A leucine on the face of a helix marks this site on the target, a kinase, where it lies among other nonpolar residues bordered by arginines and glutamates. The binder is a helical minibinder of 86 residues.

Target sequence: MVQQPTLVVVSGPPGAGKTTLAHRLARRIGCPAICRDEIKEGMVHAAGEFVAGPSDPLTMRTLPVFFQVLELLLRAGVTTVAEAAFQDRVWRPHLQPLADLATIRVVHCRVTAETARARIRKRREDDPTRRAHGDSPRSDSEAHASTHNGFDRVRLDVPQLEVDTTADYRPTLDEIAAFVTAPPIIRH

Starting binder sequence: DEESEKFMDRLTELLRKIYRDADGPGRNFYESLAARGASRFASQFTKILSLLEEEPEDKDLLAAVFFVLEKFAEESDDAYIRAKAQ

Predicted complex (target, then binder):
């Protein structure tokens, strides 16, 4: 049996601790972490000029580039952690074709809406480059809506694990790593 | 060692498509990536470059891929050091 790489999808609303978890998990299992916001940062650095916003040309370009990077890595046999705050309507159609290239595992991060808003404010204060991601004050109401009951989780027929990132991870990082590296479940 | 020169030439040509002035920061970025990652993951990096050559020229995609390869090399070096310490 040909062993496929694994695509670990780390999803959840903004401020749910996804990016930190994605990097820690990638280091734990020895693979790259591909985070949507960091892809945009790389594209901004190469372009030399930028005006942040949800509809700016680089934001619109980031979506296809993100999935093209994932496809290239998976076609090269590289297990990959992919992180973004996409809802099902974005994840599902882009992940379905990748199922031919990889075993897919989904990790869904959650926290309270209050904790998520606090994390977003602190990241904006600590990192001037976060302006490239559209974390402006006008996006606070959008972030609130996306972290509230309106976040549409990934609906794929693949194993999923919910992780509470409010404090220490529950389940733990070691348990998350075991989940994403487990062989496919064979039905009886 | 001829294969190493071909690899470096191909990667340099791709870098020029990303950075308007490929002799400056872009070259330093590539050289750092190649030094850290090429020896341990040469087959994966070679395959990624071959797949990129099949794609339409796309400066945004190339920039994103090289940014990711740098992060991958950095994370793999850390894992290698930890494994060696065991």
């Amino acid at each position: 049996m040909v062993q496929q790489p694994t695509l670990v999808v780390v999803s959840g609303p903004p401020g749910a601790g996804k990016t930190t978890l994605a990097h820690r998990l990638a280091r734990r299992i020895g693979c790259p972490a591909i985070c949507r916001d960091e892809i945009k940062e790389g594209m901004v650095h190469a372009a030399g000029e930028f005006v942040a916003g949800p509809s700016d040309p680089l934001t619109m370009r980031t979506l296809p580039v993100f999935f093209q990077v994932l496809e290239l890595l998976l076609r090269a046999g590289v297990t990959t952690v992919a992180e973004a705050a996409f809802q099902d309507r974005v994840w599902r159609p882009h992940l379905q074709p990748l199922a031919d290239l990889a075993t897919i595992r989904v990790v869904h991060c959650r926290v309270t809406a209050e904790t998520a808003r606090a994390r977003i404010r602190k990241r904006r204060e600590d990192d001037p480059t976060r302006r490239a991601h559209g974390d402006s004050p006008r996006s606070d109401s959008e972030a609130h809506a996306s972290t509230h009951n309106g976040f549409d989780r990934v609906r794929l027929d693949v194993p999923q694990l919910e992780v509470d990132t409010t404090a220490d991870y529950r389940p733990t990082l070691d348990e998350i790593a075991a989940f994403v590296t487990a062989p496919p479940i064979i039905r009886h | 060692d001829e294969e190493s020169e071909k690899f470096m030439d191909r990667l340099t040509e791709l870098l020029r498509k990303i950075y308007r002035d490929a002799d400056g920061p872009g070259r330093n970025f590539y050289e750092s990536l190649a030094a850290r990652g090429a020896s341990r993951f040469a087959s994966q990096f070679t395959k990624i470059l071959s797949l990129l050559e099949e794609e339409p020229e796309d400066k945004d995609l190339l920039a994103a891929v090289f940014f990711v390869l740098e992060k991958f090399a950095e994370e793999s070096d850390d894992a290698y050091i930890r494994a060696k310490a065991q």

That leucine is L72, and the starting binder meets it and its surroundings mainly with helices 3 and 4. Each variant is compared with the parent sequence, the best design up to that point. All structures and outcomes here are a model's predictions, and none is a laboratory measurement.

## Variant 1: K71I

Binder K71, in helix 4, forms a salt bridge with target E38. Replacing it with isoleucine is predicted to be harmful. The model cannot place the variant reliably, so its contacts are unknown. Isoleucine cannot pair with a carboxylate, which may explain the decline.

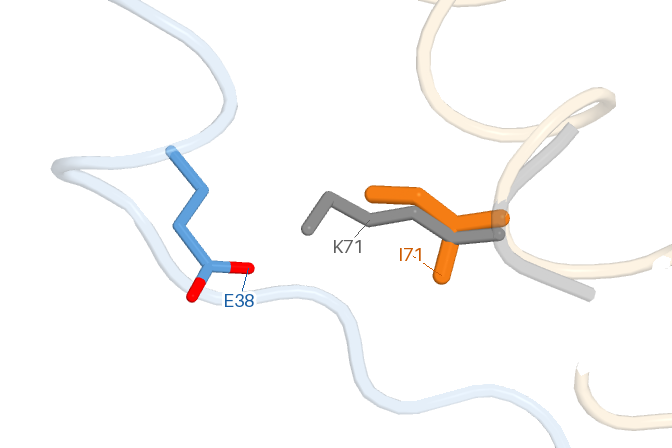
Binder mutation K71I is shown near target E38, with the old side chain gray, the new one orange and target residues blue. Here and below, any dashes link polar atoms that lie close in one sampled model; the text follows the consensus of the predictions, so the two can differ.

## Variant 2: D78E

Binder D78 sits in a loop after helix 4 and makes no consistent contact with the target. With glutamate there, computed binding goes up. E78 forms a salt bridge with target R27, and binder I48 gains contact with target L72. The extra methylene probably brings the charge within reach of the arginine. This variant becomes the parent sequence.

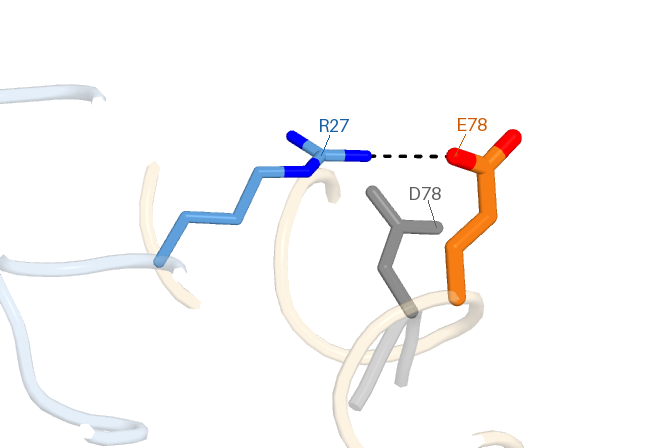
Binder mutation D78E is shown with target R27.

## Variant 3: E75W

Binder E75, in helix 4, only grazes target H23 and R27. Tryptophan in its place is predicted to diminish binding. No dependable model of the complex results, but a bulky, uncharged ring plausibly suits this basic patch less well than a carboxylate.

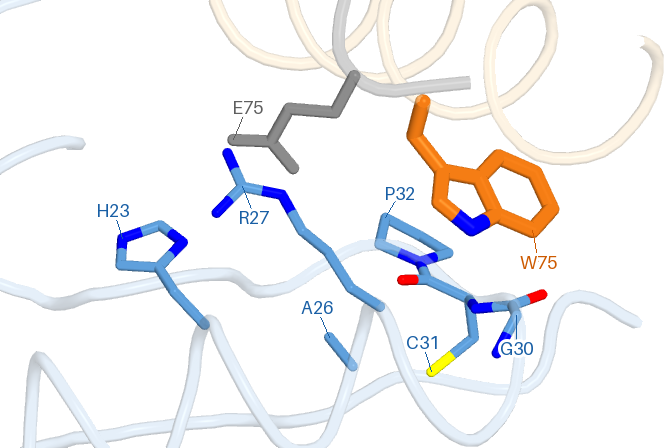
Binder mutation E75W is shown with target H23, R27 and nearby residues.

## Variant 4: L51P and D58E

Binder L51, in helix 3, rests against target L72 and R75, while binder loop residue D58 pairs with target R61. Computed binding goes down sharply when both are mutated, and the binder's position becomes uncertain. Proline removes much of the leucine's nonpolar surface and tends to break helices. It is the likelier cause, although D58E is not tested separately.

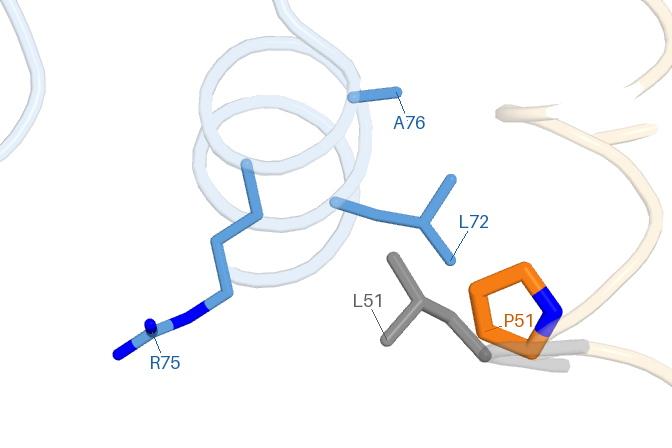
Binder mutation L51P is shown with target L72, R75 and A76.

## Variant 5: K47Y and E75D

Binder K47, in helix 3, lies against target A76, and binder E75 lightly touches target H23 and R27. The pair of mutations is predicted to be harmful, and it leaves no reliable pose. Tyrosine may crowd the alanine, or aspartate may be too short for the basic patch; the two effects cannot be separated.

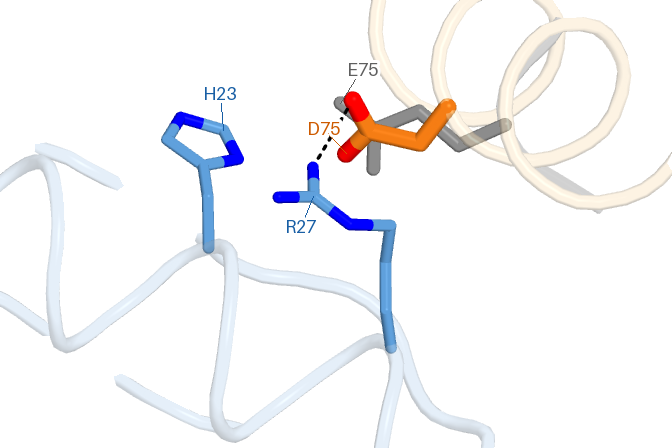
Binder mutation E75D is shown with target H23 and R27.

## Variant 6: I18V and E57D

Binder I18, in helix 1, brushes target A46, and binder E57, in the loop between helices 3 and 4, has no lasting target contact. Shortening both is predicted to boost binding greatly. V18 still only brushes the target and D57 stays clear of it, though binder Y19 now rests on target A46. The contacts do not account for so large a gain, and neither mutation can be credited alone. Both enter the parent sequence.

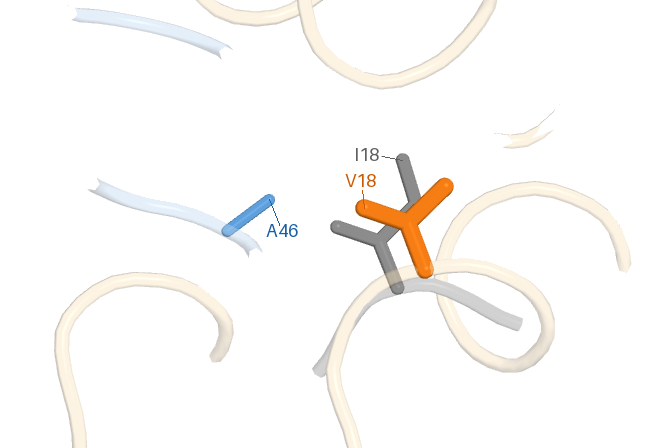
Binder mutation I18V is shown with target A46.

## Variant 7: P25S and L52W

Binder loop residue P25 sits against target H45, and binder L52, in helix 3, against target L72. Together these mutations are predicted to be very harmful. The model finds no trustworthy arrangement. Tryptophan may be too large for the space beside the target leucine, and serine may loosen a loop that proline holds rigid.

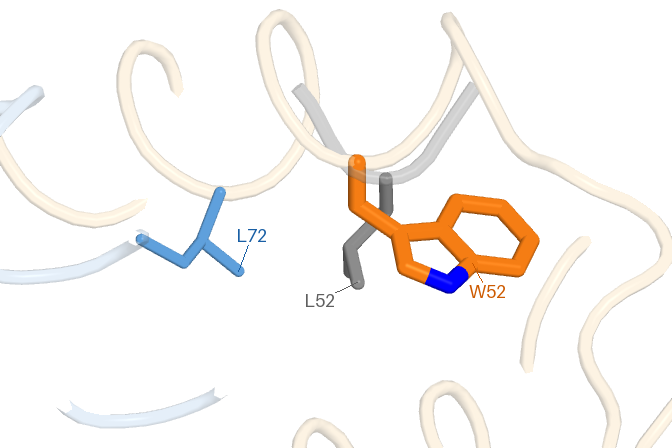
Binder mutation L52W is shown with target L72.

## Variant 8: T12S and Q44H

Binder T12, in helix 1, has no regular target partner, while binder Q44, in helix 3, contacts target V78. The double mutation is predicted to be harmless, with no clear benefit. S12 remains unengaged. H44 keeps the valine contact, lies against target G77 and hydrogen-bonds to its backbone, apparently an even trade in this setting. The parent sequence is retained.

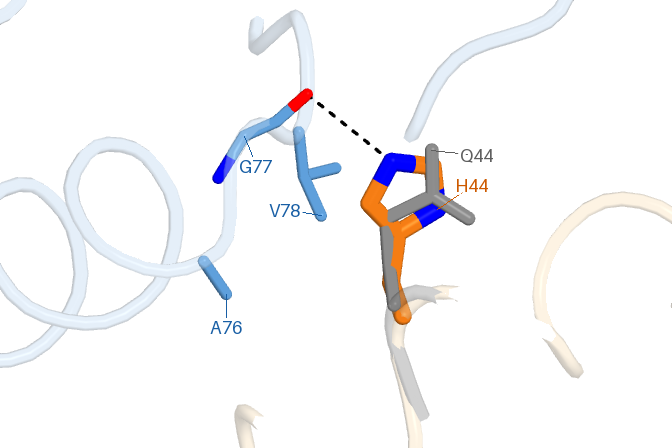
Binder mutation Q44H is shown with target A76, G77 and V78.

## Variant 9: A63V

Binder A63, in helix 4, makes glancing contact with target G42, M43 and A46. Valine here sends computed binding down. V63 presses against target A46, while binder Y19 loses its contact with that residue. The branched side chain may displace the tyrosine, suggesting that there is little spare room.

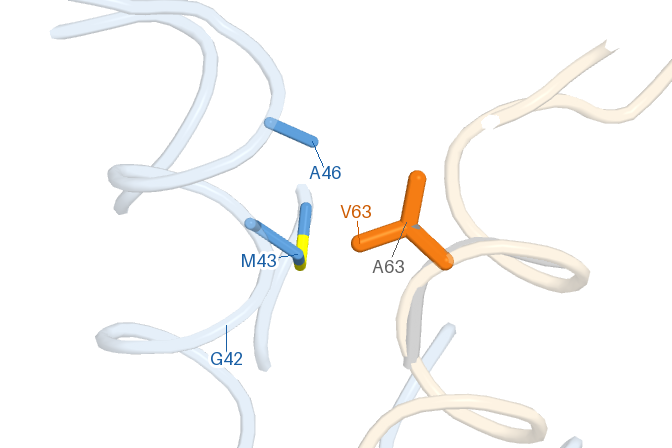
Binder mutation A63V is shown with target G42, M43 and A46.

## Variant 10: L51D and K71R

Binder L51 covers target L72 and R75, and binder K71 by now only grazes target E38. This combination is predicted to diminish binding severely. R71 forms a salt bridge with target E38, but D51 scarcely reaches the leucine's former partners. Binder I48 loses target L72, and binder L61 shifts from target V69 to L72. A charge introduced into the nonpolar cluster is the probable cause, even with a target arginine nearby.

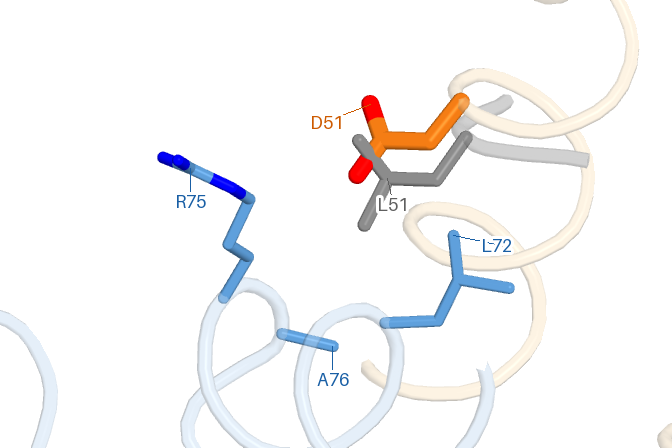
Binder mutation L51D is shown with target L72, R75 and A76.

## Variant 11: P25K and Q44L

Binder P25 contacts target H45, and binder Q44 contacts target V78. With lysine and leucine in their places, computed binding goes down. K25 makes only slight contact with the histidine, while L44 still meets the valine. Loss of the proline's fit or of the glutamine's polar group could be responsible.

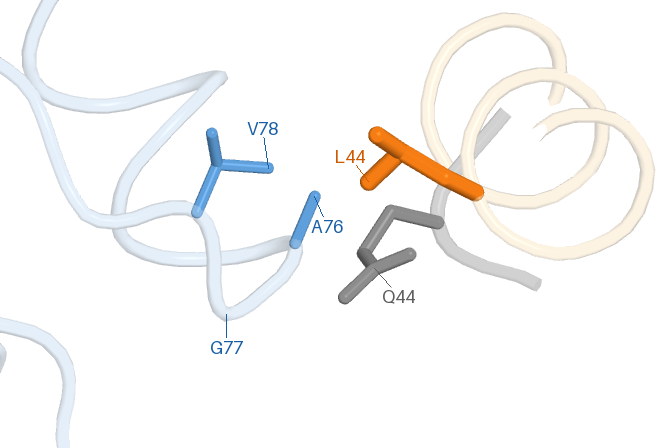
Binder mutation Q44L is shown with target A76, G77 and V78.

## Variant 12: S32A and K71R

Binder S32, in helix 2, has no persistent target contact, and binder K71 is only marginally in touch with target E38. The two mutations are predicted to be helpful. A32 remains unengaged, while R71 forms a salt bridge with target E38. Binder F45 also gains contact with target V78, and binder D77 pairs with target R27.

Arginine's reach may secure the bridge, and alanine may stabilize helix 2, but neither mutation is isolated. The result supports L51D as the source of the loss in variant 10. Both mutations join the parent sequence.

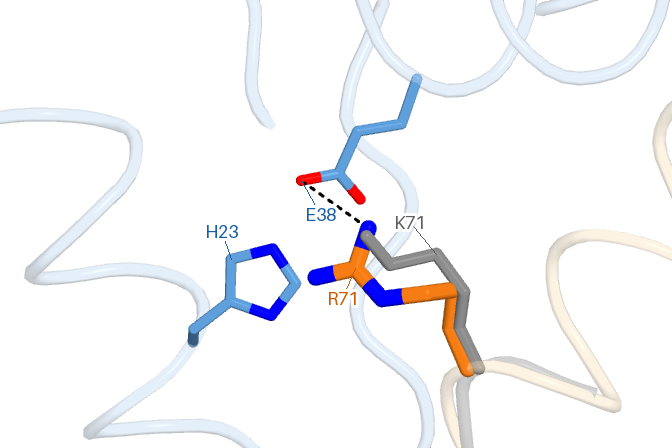
Binder mutation K71R is shown with target H23 and E38.

## Variant 13: Q44H and R82E

Binder Q44 now hydrogen-bonds to the backbone of target G77 as well as touching V78. Binder R82, in helix 5, has no stable target contact. Mutating both is predicted to be harmful. H44 keeps the glutamine's interactions and also lies against target G77, while E82 finds no partner. Binder V65 and F72 gain target L72 and G30, respectively, but the new contacts of binder F45 and D77 disappear, suggesting a less favorable seating.

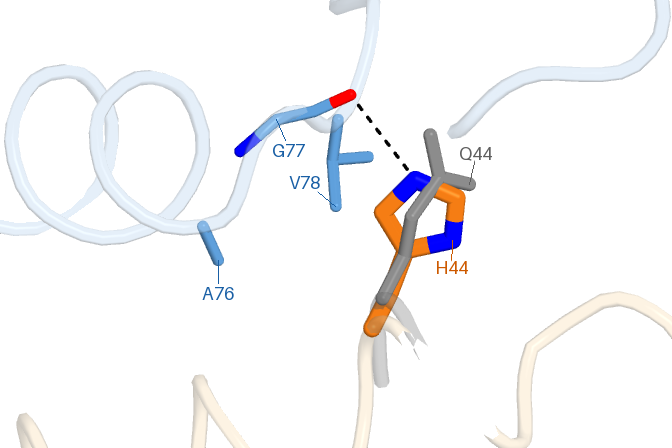
Binder mutation Q44H is shown with target A76, G77 and V78.

## Variant 14: Q44H

Binder Q44, which engages target G77 and V78, is here mutated alone. Computed binding goes down. H44 touches both residues but lacks the backbone hydrogen bond. Binder F45, E75 and D77 lose their contacts with target V78, H23 and R27, respectively. Histidine appears tolerable in the earlier setting of variant 8 but less suitable in this parent sequence.

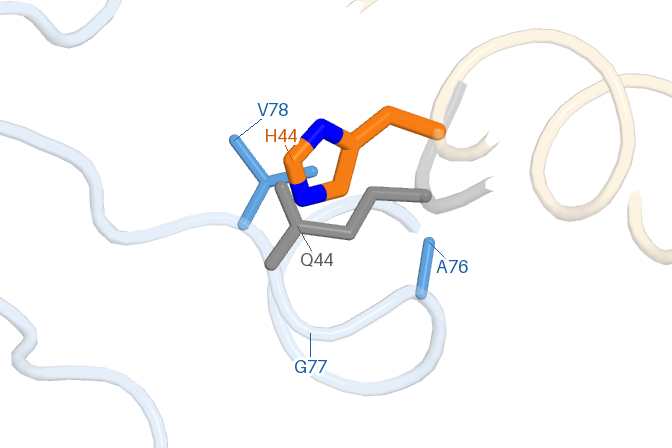
Binder mutation Q44H, made alone, is shown with target A76, G77 and V78.

## Variant 15: S39E

Binder loop residue S39 makes no consistent target contact. Glutamate at this position is predicted to diminish binding. E39 also has no partner, and although binder F67 gains target E38, binder F45, E75 and D77 lose the same contacts as in variant 14. No direct interaction explains this, and those peripheral contacts may simply be sensitive to small shifts.

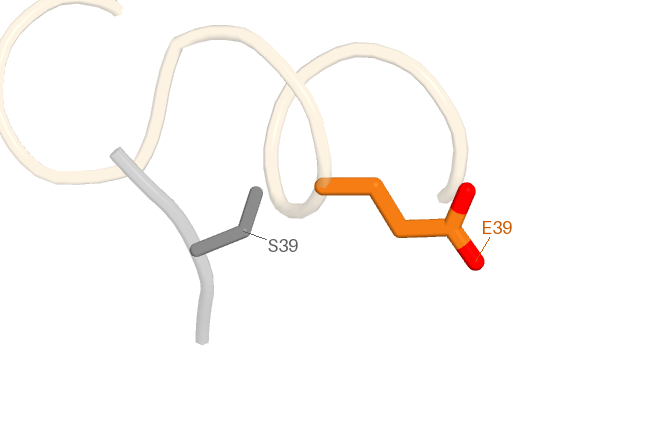
Binder mutation S39E is shown with the old binder laid onto the new pose and no target residue close enough to draw.

## What the predictions favor

The best design is variant 12, which carries I18V, S32A, E57D, K71R and D78E. Its modelled interface is confident, and its predicted binding is far better than that of the starting binder.

Final binder sequence: DEESEKFMDRLTELLRKVYRDADGPGRNFYEALAARGASRFASQFTKILSLLEEEPDDKDLLAAVFFVLERFAEESDEAYIRAKAQ

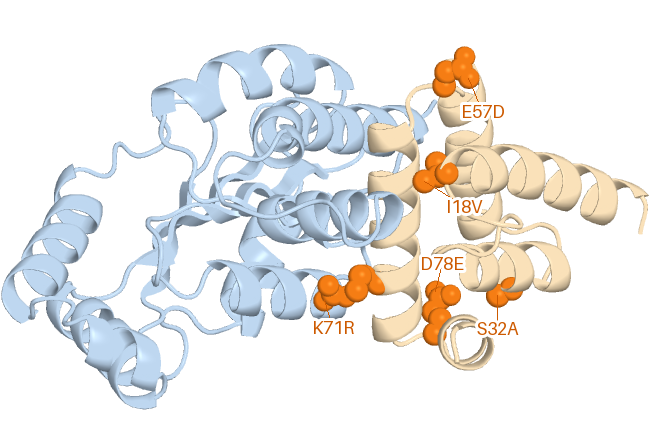
The final complex is shown with the target pale blue, the binder pale orange and side chains that differ from the start as orange spheres.

The predictions favor a nonpolar center, with binder I48, L51 and L52 around target L72. Helix 4 extends this surface, placing binder L61 and V65 against target V69, A64 against target I39, V68 against target I34 and F72 against target C31 and P32. At the edges, they favor keeping binder Y19 beside target A46, P25 beside target H45, and Q44 and F45 beside target V78.

The rim calls for complementary charges. Binder R71 pairs with target E38, binder E54 and D60 pair with target R75 and R61, and binder E75 hydrogen-bonds to target H23. Target R27 takes an acid from the loop after helix 4, supplied in the final model by binder D77 rather than E78.

On the binder, the predictions disfavor isoleucine at 71, tryptophan at 75, valine at 63, glutamate at 39 and, in the final setting, histidine at 44. The largest losses come from double mutants that put proline or aspartate at 51 or tryptophan at 52, so the models favor leaving both leucines in place.